# Nanobody variants against endoribonuclease YbeY from Streptococcus mutans serotype c

Target sequence: MYIEMIDETNQVSEEIKNQTLDILEFAAQKTGKEDKEMAVTFVTNERSHELNLKYRDTNRPTDVISLEYKPESSLSFDEEDLADDPDLAEVLTEFDAYIGELFISVDKAREQAQEYGHSFEREMGFLAVHGFLHINGYDHYTPQEEKEMFSLQEEILDAYGLKR

Starting nanobody, numbered sequentially along the chain: EVQLLESGGGEVQPGGSLRLSCAASGSSSFVLGMSWYRQAPGKQREWVSTIFSFGNLHYAESVKGRFTISRDNAKNTLYLQMSSLRAEDTAVYYCARLYAESRYSSKVELYWGQGTLVTVKP

This is the structural model for those sequences.
């Protein structure tokens, strides 16, 4: 799995970035998503607030925002002469590997780690796995979906010693 | 706002090599990948190579086996290693960033650099 990682806060250590990569690669293996691509952006509460309002109509910061990439039709380029290239048209079909992006609030993760008595590393790992599963269609609208999602989250976190 | 700055162009003999660089700055939503394009005198701009955000590499048939696209995400820089250069490779080479305005948009849009000239002597 390819993961583009962006730290807007400049406060996330290389250790945490590497942990996030490793956990998400393992989650991709467990869910059959090894051939997919996503982005992860570490943000402040202020930035999280802006994004949460923009995408979820919620006027407050949150811990993780999961945005699926779901184009309404086949991709095409803005310029017509570029779209006529048969090699380029084939290239566009491979873009189906991009599944979306996460925005993780570093500030919110610190607040929640303190509140629950967990390490910052554990909270960041949890938010990454939780957000990943949401991008890939896991949800907790029903008791069965909730059980399946939480069971998978626990399995992934156990593998990295980040158990609750 | 996205800014793209190419460098590394110049004059070379047939069979020679050059490495182009494209430094990217600024941010945009839903970056899909980065590409190289080229425009020879009197011709339309043509696609050369693309690297998607997920790392897949693609090449126009005319450059396969001679050109290699790569990137350094830490430096936010795109590269094009050109080898076995021919007179027909003479062109202005443009870096482009591919993006969509929203996660629902099926339109791929391009931000263009200013270009760097590659001249392969006859």
């Amino acid at each position: 799995m390819y993961i583009e990682m962006i730290d807007e806060t400049n406060q996330v250590s290389e250790e945490i970035k590497n942990q996030t990569l490793d956990i998400l690669e393992f989650a991709a293996q467990k869910t059959g998503k090894e051939d997919k691509e996503m982005a992860v952006t570490f943000v402040t509460n202020e930035r999280s607030h802006e994004l949460n309002l923009k995408y979820r109509d919620t006027n407050r910061p949150t811990d993780v925002i999961s945005l699926e990439y779901k184009p309404e039709s086949s991709l095409s380029f803005d310029e017509e002469d570029l779209a006529d290239d048969p090699d380029l048209a084939e290239v566009l079909t491979e873009f189906d590997a991009y599944i979306g992006e996460l925005f993780i609030s570093v500030d919110k993760a610190r607040e929640q780690a303190q509140e629950y008595g967990h390490s910052f590393e554990r909270e960041m790992g949890f938010l990454a796995v939780h957000g990943f599963l949401h991008i890939n269609g896991y949800d907790h609208y029903t008791p069965q979906e909730e059980k399946e999602m939480f069971s998978l989250q626990e399995e992934i976190l156990d593998a990295y010693g980040l158990k609750r | 706002e996205v800014q793209l700055l190419e460098s590394g162009g110049g004059e070379v003999q047939p069979g020679g090599s050059l490495r182009l660089s494209c430094a990217a700055s600024g941010s945009s939503s839903f970056v899909l990948g980065m590409s190289w394009y080229r425009q020879a005198p009197g011709k339309q701009r043509e696609w050369v190579s693309t690297i998607f955000s997920f790392g897949n590499l693609h090449y126009a048939e005319s450059v396969k086996g001679r050109f290699t696209i790569s990137r350094d995400n830490a430096k936010n820089t795109l590269y094009l290693q050109m080898s076995s250069l021919r007179a027909e490779d003479t062109a202005v080479y443009y870096c482009a960033r591919l993006y969509a305005e929203s996660r629902y948009s099926s339109k791929v849009e391009l931000y263009w650099g200013q270009g760097t000239l590659v001249t392969v002597k006859p």

All structures here are predicted, and the binding outcomes are computed from their interfaces rather than measured.

## CDR1 and CDR3 along the target's loop

The A100T mutant, edited in CDR3, is predicted to bind better than the starting design. Ala100 has no consistent contact with the target, and threonine only grazes the target's Leu75. Elsewhere, the binder's Phe30 settles against target Tyr69, while its Leu32 moves from Tyr69 to Leu75. The benefit may be indirect, since the threonine's own contact explains little. This mutant becomes the baseline.

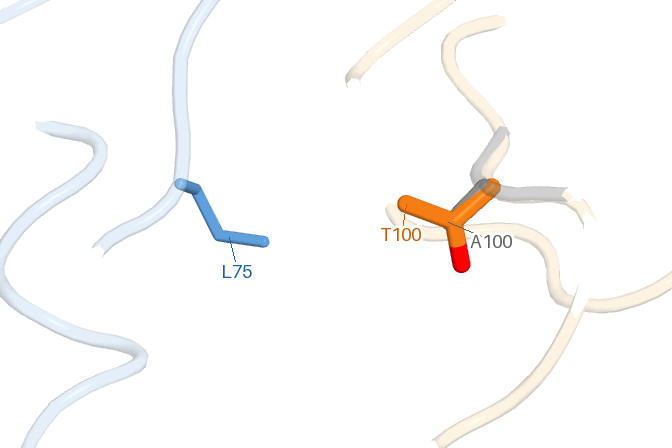
A100T near target Leu75, with the old binder laid onto the new pose, the old side chain in gray, the new one in orange and the target residue in blue. The close-ups each come from a single predicted structure, whose polar contacts are dashed; the text follows the consensus of the predictions, so the two can differ.

With F30N in CDR1, predicted affinity falls sharply. Phe30 rests against Tyr69 in the target's loop, whereas the asparagine mutant cannot be placed on the target with confidence. A small polar amide is probably a poor substitute for an aromatic ring against tyrosine. The baseline keeps Phe30.

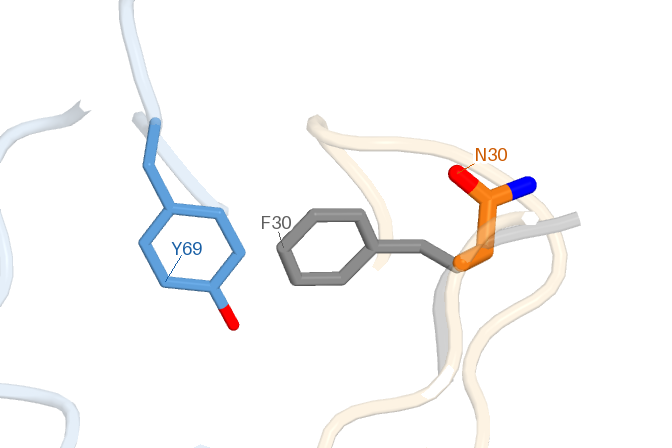
F30N beside target Tyr69.

The CDR3 edit S106G is predicted to diminish binding greatly. Ser106 hydrogen-bonds to the target's Ser73, lies against Ser73 and Leu75, and pairs its backbone with that of Ser76. The glycine mutant yields no reliable complex. Losing the hydroxyl and loosening the backbone could both unsettle this pairing, and serine stays.

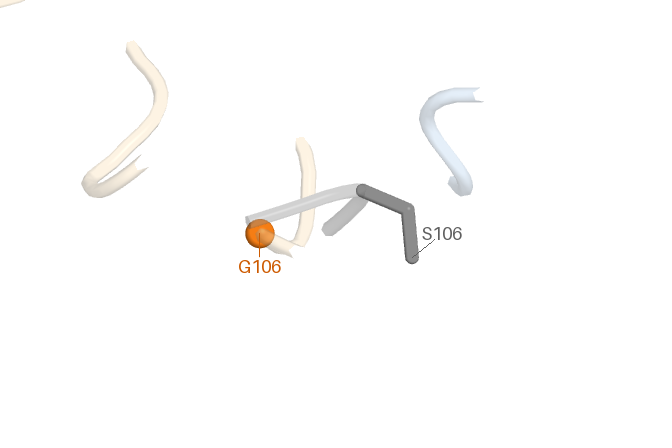
S106G, with the old binder laid onto the new pose.

## The Phe95 patch and the flanks of the loop

F54L, in CDR2, makes the nanobody less likely to bind, by the model. Phe54 sits against the target's aromatic Phe95 and Tyr98. Leucine keeps Tyr98 but leaves Phe95 for the target's Tyr2, Glu4, Glu37, Met38 and Ala39, adding a backbone hydrogen bond to Tyr2. These new neighbours apparently do not make up for Phe95, and the edit is dropped.

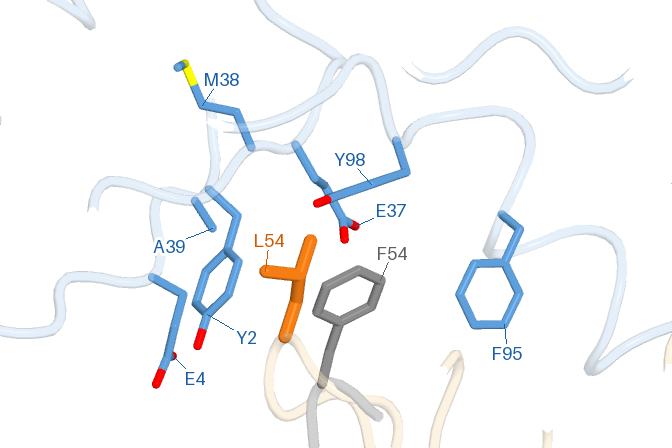
F54L among target Tyr2, Glu4, Glu37, Met38, Ala39, Phe95 and Tyr98.

The CDR3 mutant R103P is predicted to bind far worse. Arg103 runs along the target's Leu67, Glu68 and Tyr69, hydrogen-bonds to the Glu68 backbone, and pairs its own backbone with that of Lys70. With proline, the binding position is uncertain. Proline lacks both the long side chain and the backbone NH, and either loss could matter. Arg103 is retained.

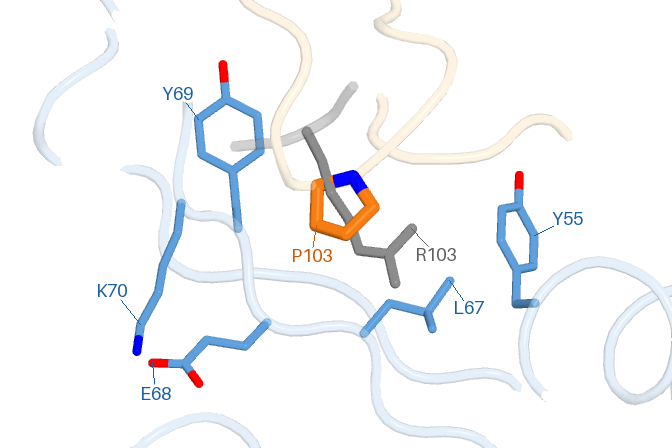
R103P with target Tyr55, Leu67, Glu68, Tyr69 and Lys70.

K107H, further along CDR3, is predicted to diminish binding. Lys107 forms a salt bridge with the target's Asp78. Histidine still touches Asp78 and hydrogen-bonds to it, but it is mostly uncharged at neutral pH and probably suits an acidic partner less well. The baseline keeps lysine.

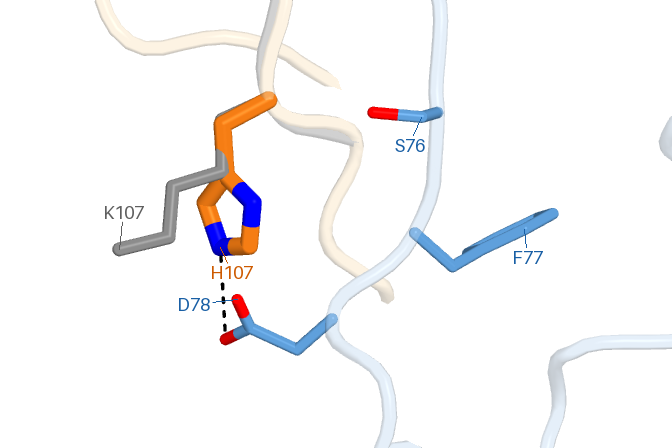
K107H beside target Ser76, Phe77 and Asp78.

## Around the helix at Leu92

Predicted affinity rises with the CDR2 edit F52L. Phe52 contacts Val91, Leu92, Glu94 and Phe95 on a target helix, and leucine keeps all but Leu92. Meanwhile the binder's Val108 reaches Leu92, and its Leu98 reaches target Leu88. The smaller hydrophobic side chain may leave room for CDR3 to settle against the helix. F52L joins the baseline.

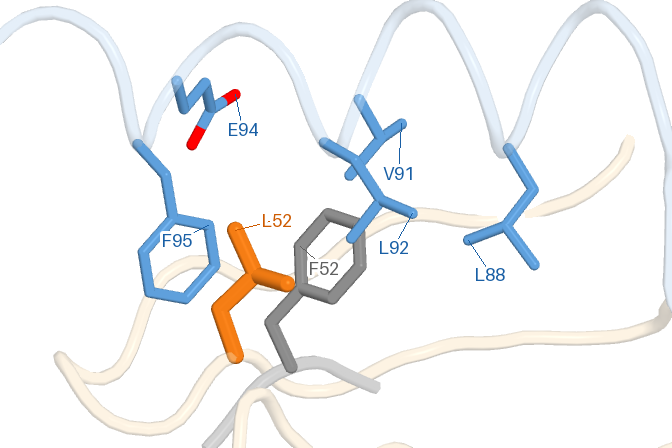
F52L against target Leu88, Val91, Leu92, Glu94 and Phe95.

V108L in CDR3 gives a mutant that is predicted to bind worse. Val108 nestles among the target's Leu75, Ser76, Phe77 and Leu92. Leucine preserves the backbone hydrogen bond with Ser76 but loses the packing against Leu75 and Ser76. Both residues are hydrophobic, so valine's compact, beta-branched shape may be what fits here. Valine stays.

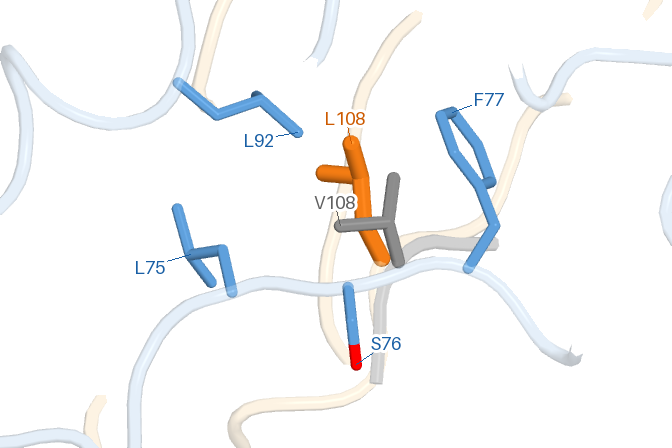
V108L among target Leu75, Ser76, Phe77 and Leu92.

## The acidic residues and their neighbours

The CDR2 edit N56K is predicted to boost binding. Asn56 hydrogen-bonds to the target's Glu94, while lysine forms salt bridges with both Glu94 and Glu37 and leans on target Tyr2. A long, positively charged side chain seems well suited to the space between these glutamates. The edit is carried forward.

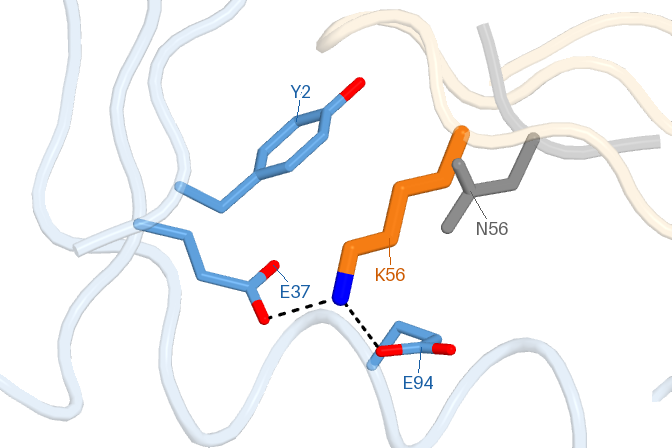
N56K with target Tyr2, Glu37 and Glu94.

When F54L is made on the baseline that now carries Leu52 and Lys56, predicted affinity falls. Here Phe54 touches the target's Tyr2, Glu37, Glu94, Phe95 and Tyr98. Leucine holds on to Tyr98 and makes a backbone hydrogen bond to Tyr2, but gives up the other packing. Loss of Phe95 is common to both backgrounds and is a plausible cause. Phe54 remains.

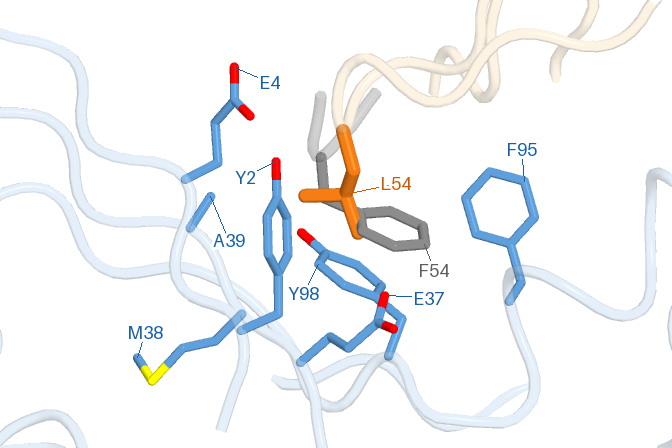
F54L near target Tyr2, Glu37, Phe95 and Tyr98.

The E109R mutant, a charge reversal in CDR3, is slightly more likely to bind, by the model. Glu109 only brushes the target's Asp81, whereas arginine lies against target Asp78 and forms a salt bridge with it. The binder's Lys107 loses its own bridge to Asp78, which may be why a better charge match brings so small a gain. Arg109 enters the baseline.

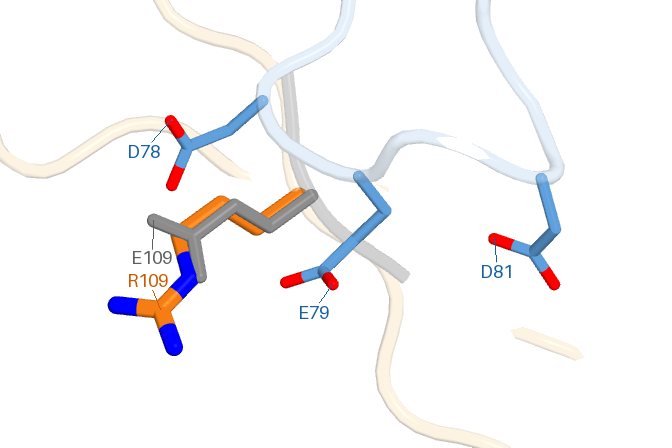
E109R beside target Asp78, Glu79 and Asp81.

## The hydrophobic contacts of CDR3 and CDR2

V108K in CDR3 is predicted to diminish binding severely. Lysine keeps valine's contacts with the target's Leu75, Ser76, Phe77 and Leu92, preserves the backbone pairing, and adds hydrogen bonds to the Leu75 and Ser76 backbones. These contacts do not explain the result. One likely cost is burying a charge among hydrophobic side chains without a salt bridge to offset it. The edit is discarded.

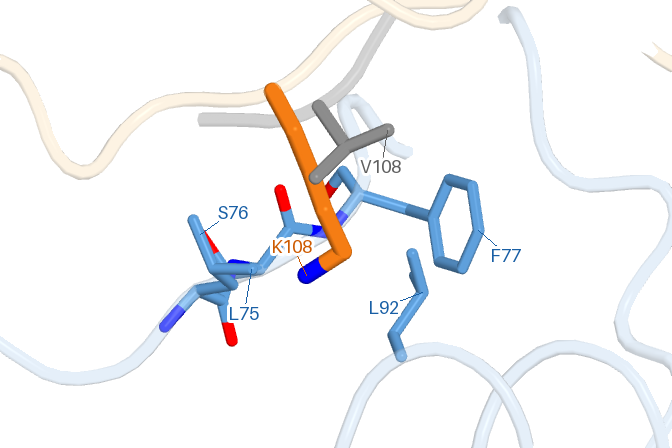
V108K among target Leu75, Ser76, Phe77 and Leu92.

With F54I in CDR2, predicted affinity is about unchanged. Isoleucine loses phenylalanine's contact with the target's Tyr2 but still meets Glu94, Phe95 and Tyr98. This suggests that the ring is dispensable as long as the side chain stays against the helix. With no clear gain, the baseline keeps Phe54.

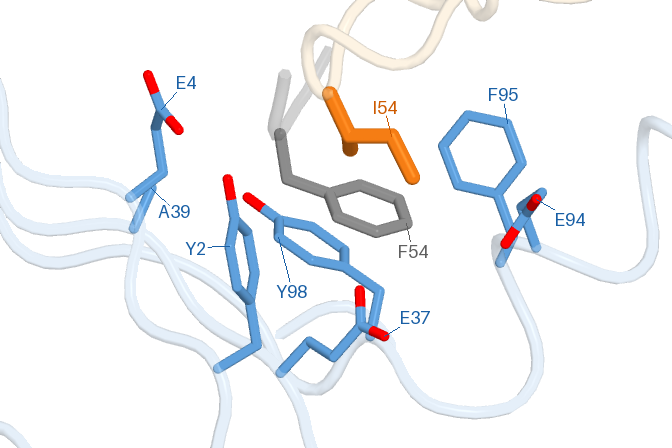
F54I near target Tyr2, Glu94, Phe95 and Tyr98.

The CDR2 mutant L52V is predicted to bind worse. Leu52 spans the target's Val91, Glu94 and Phe95, while valine reaches only Phe95. Leucine also outranks phenylalanine here, so the position appears to favor an intermediate size, and Leu52 is retained.

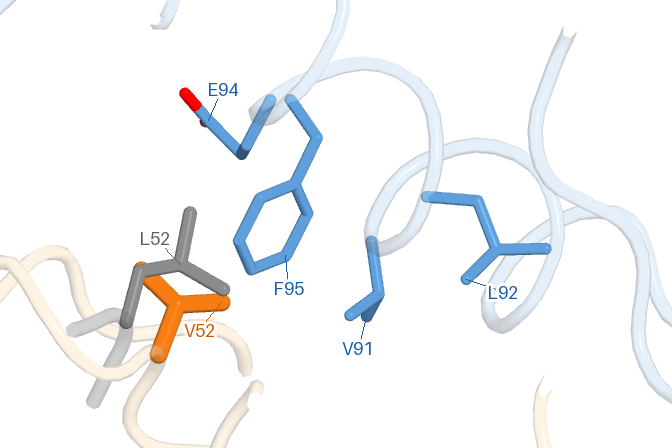
L52V with target Val91, Leu92, Glu94 and Phe95.

F54V, also in CDR2, leaves the nanobody less likely to bind, by the model. Of Phe54's packing against the target's Tyr2, Glu94, Phe95 and Tyr98, valine keeps only Tyr98, and it adds a backbone hydrogen bond to Tyr2. The pattern resembles leucine's and supports the inference that this position needs to reach Phe95. The edit is not kept.

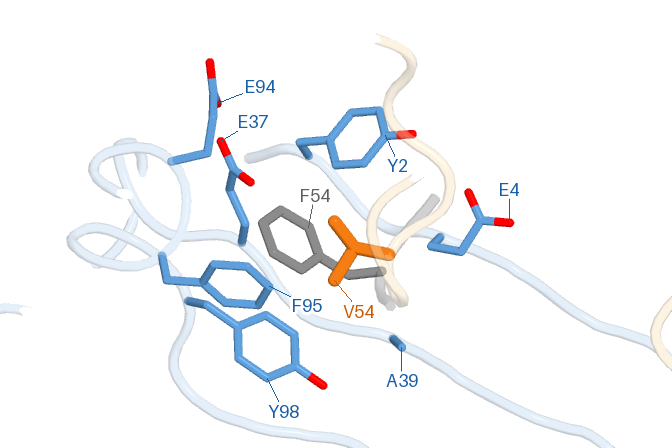
F54V near target Tyr2, Glu94, Phe95 and Tyr98.

## The whole interface

The best design overall carries A100T, F52L, N56K and E109R. It is predicted to bind far better than the starting design, and its interface is modelled with moderate confidence.

Final sequence: EVQLLESGGGEVQPGGSLRLSCAASGSSSFVLGMSWYRQAPGKQREWVSTILSFGKLHYAESVKGRFTISRDNAKNTLYLQMSSLRAEDTAVYYCARLYTESRYSSKVRLYWGQGTLVTVKP

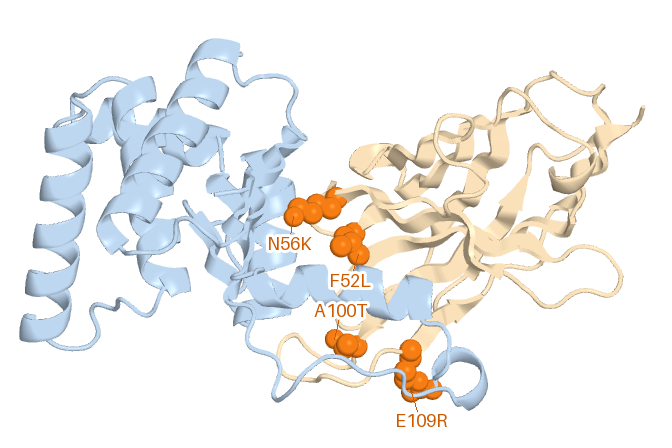
The final complex, with the target in pale blue, the binder in pale orange and the side chains that differ from the start as orange spheres.

Along the target's loop, the predictions favor a CDR3 that pairs backbone to backbone through Arg103, Tyr104, Ser106 and a compact, hydrophobic Val108. They also prefer threonine to alanine at binder position 100, and an aromatic Phe30 against target Tyr69. At the target's helix, they favor a medium-sized leucine at binder position 52, and phenylalanine or isoleucine at 54 to reach target Phe95. Positive side chains suit the acidic surroundings, with the binder's Lys56 between target Glu37 and Glu94, and its Lys107 and, more marginally, Arg109 beside target Asp78.

The largest predicted penalties come from asparagine at binder position 30, proline at 103, glycine at 106 and lysine at 108. Valine at 52, leucine or valine at 54, histidine at 107 and leucine at 108 carry smaller predicted costs and are also best avoided.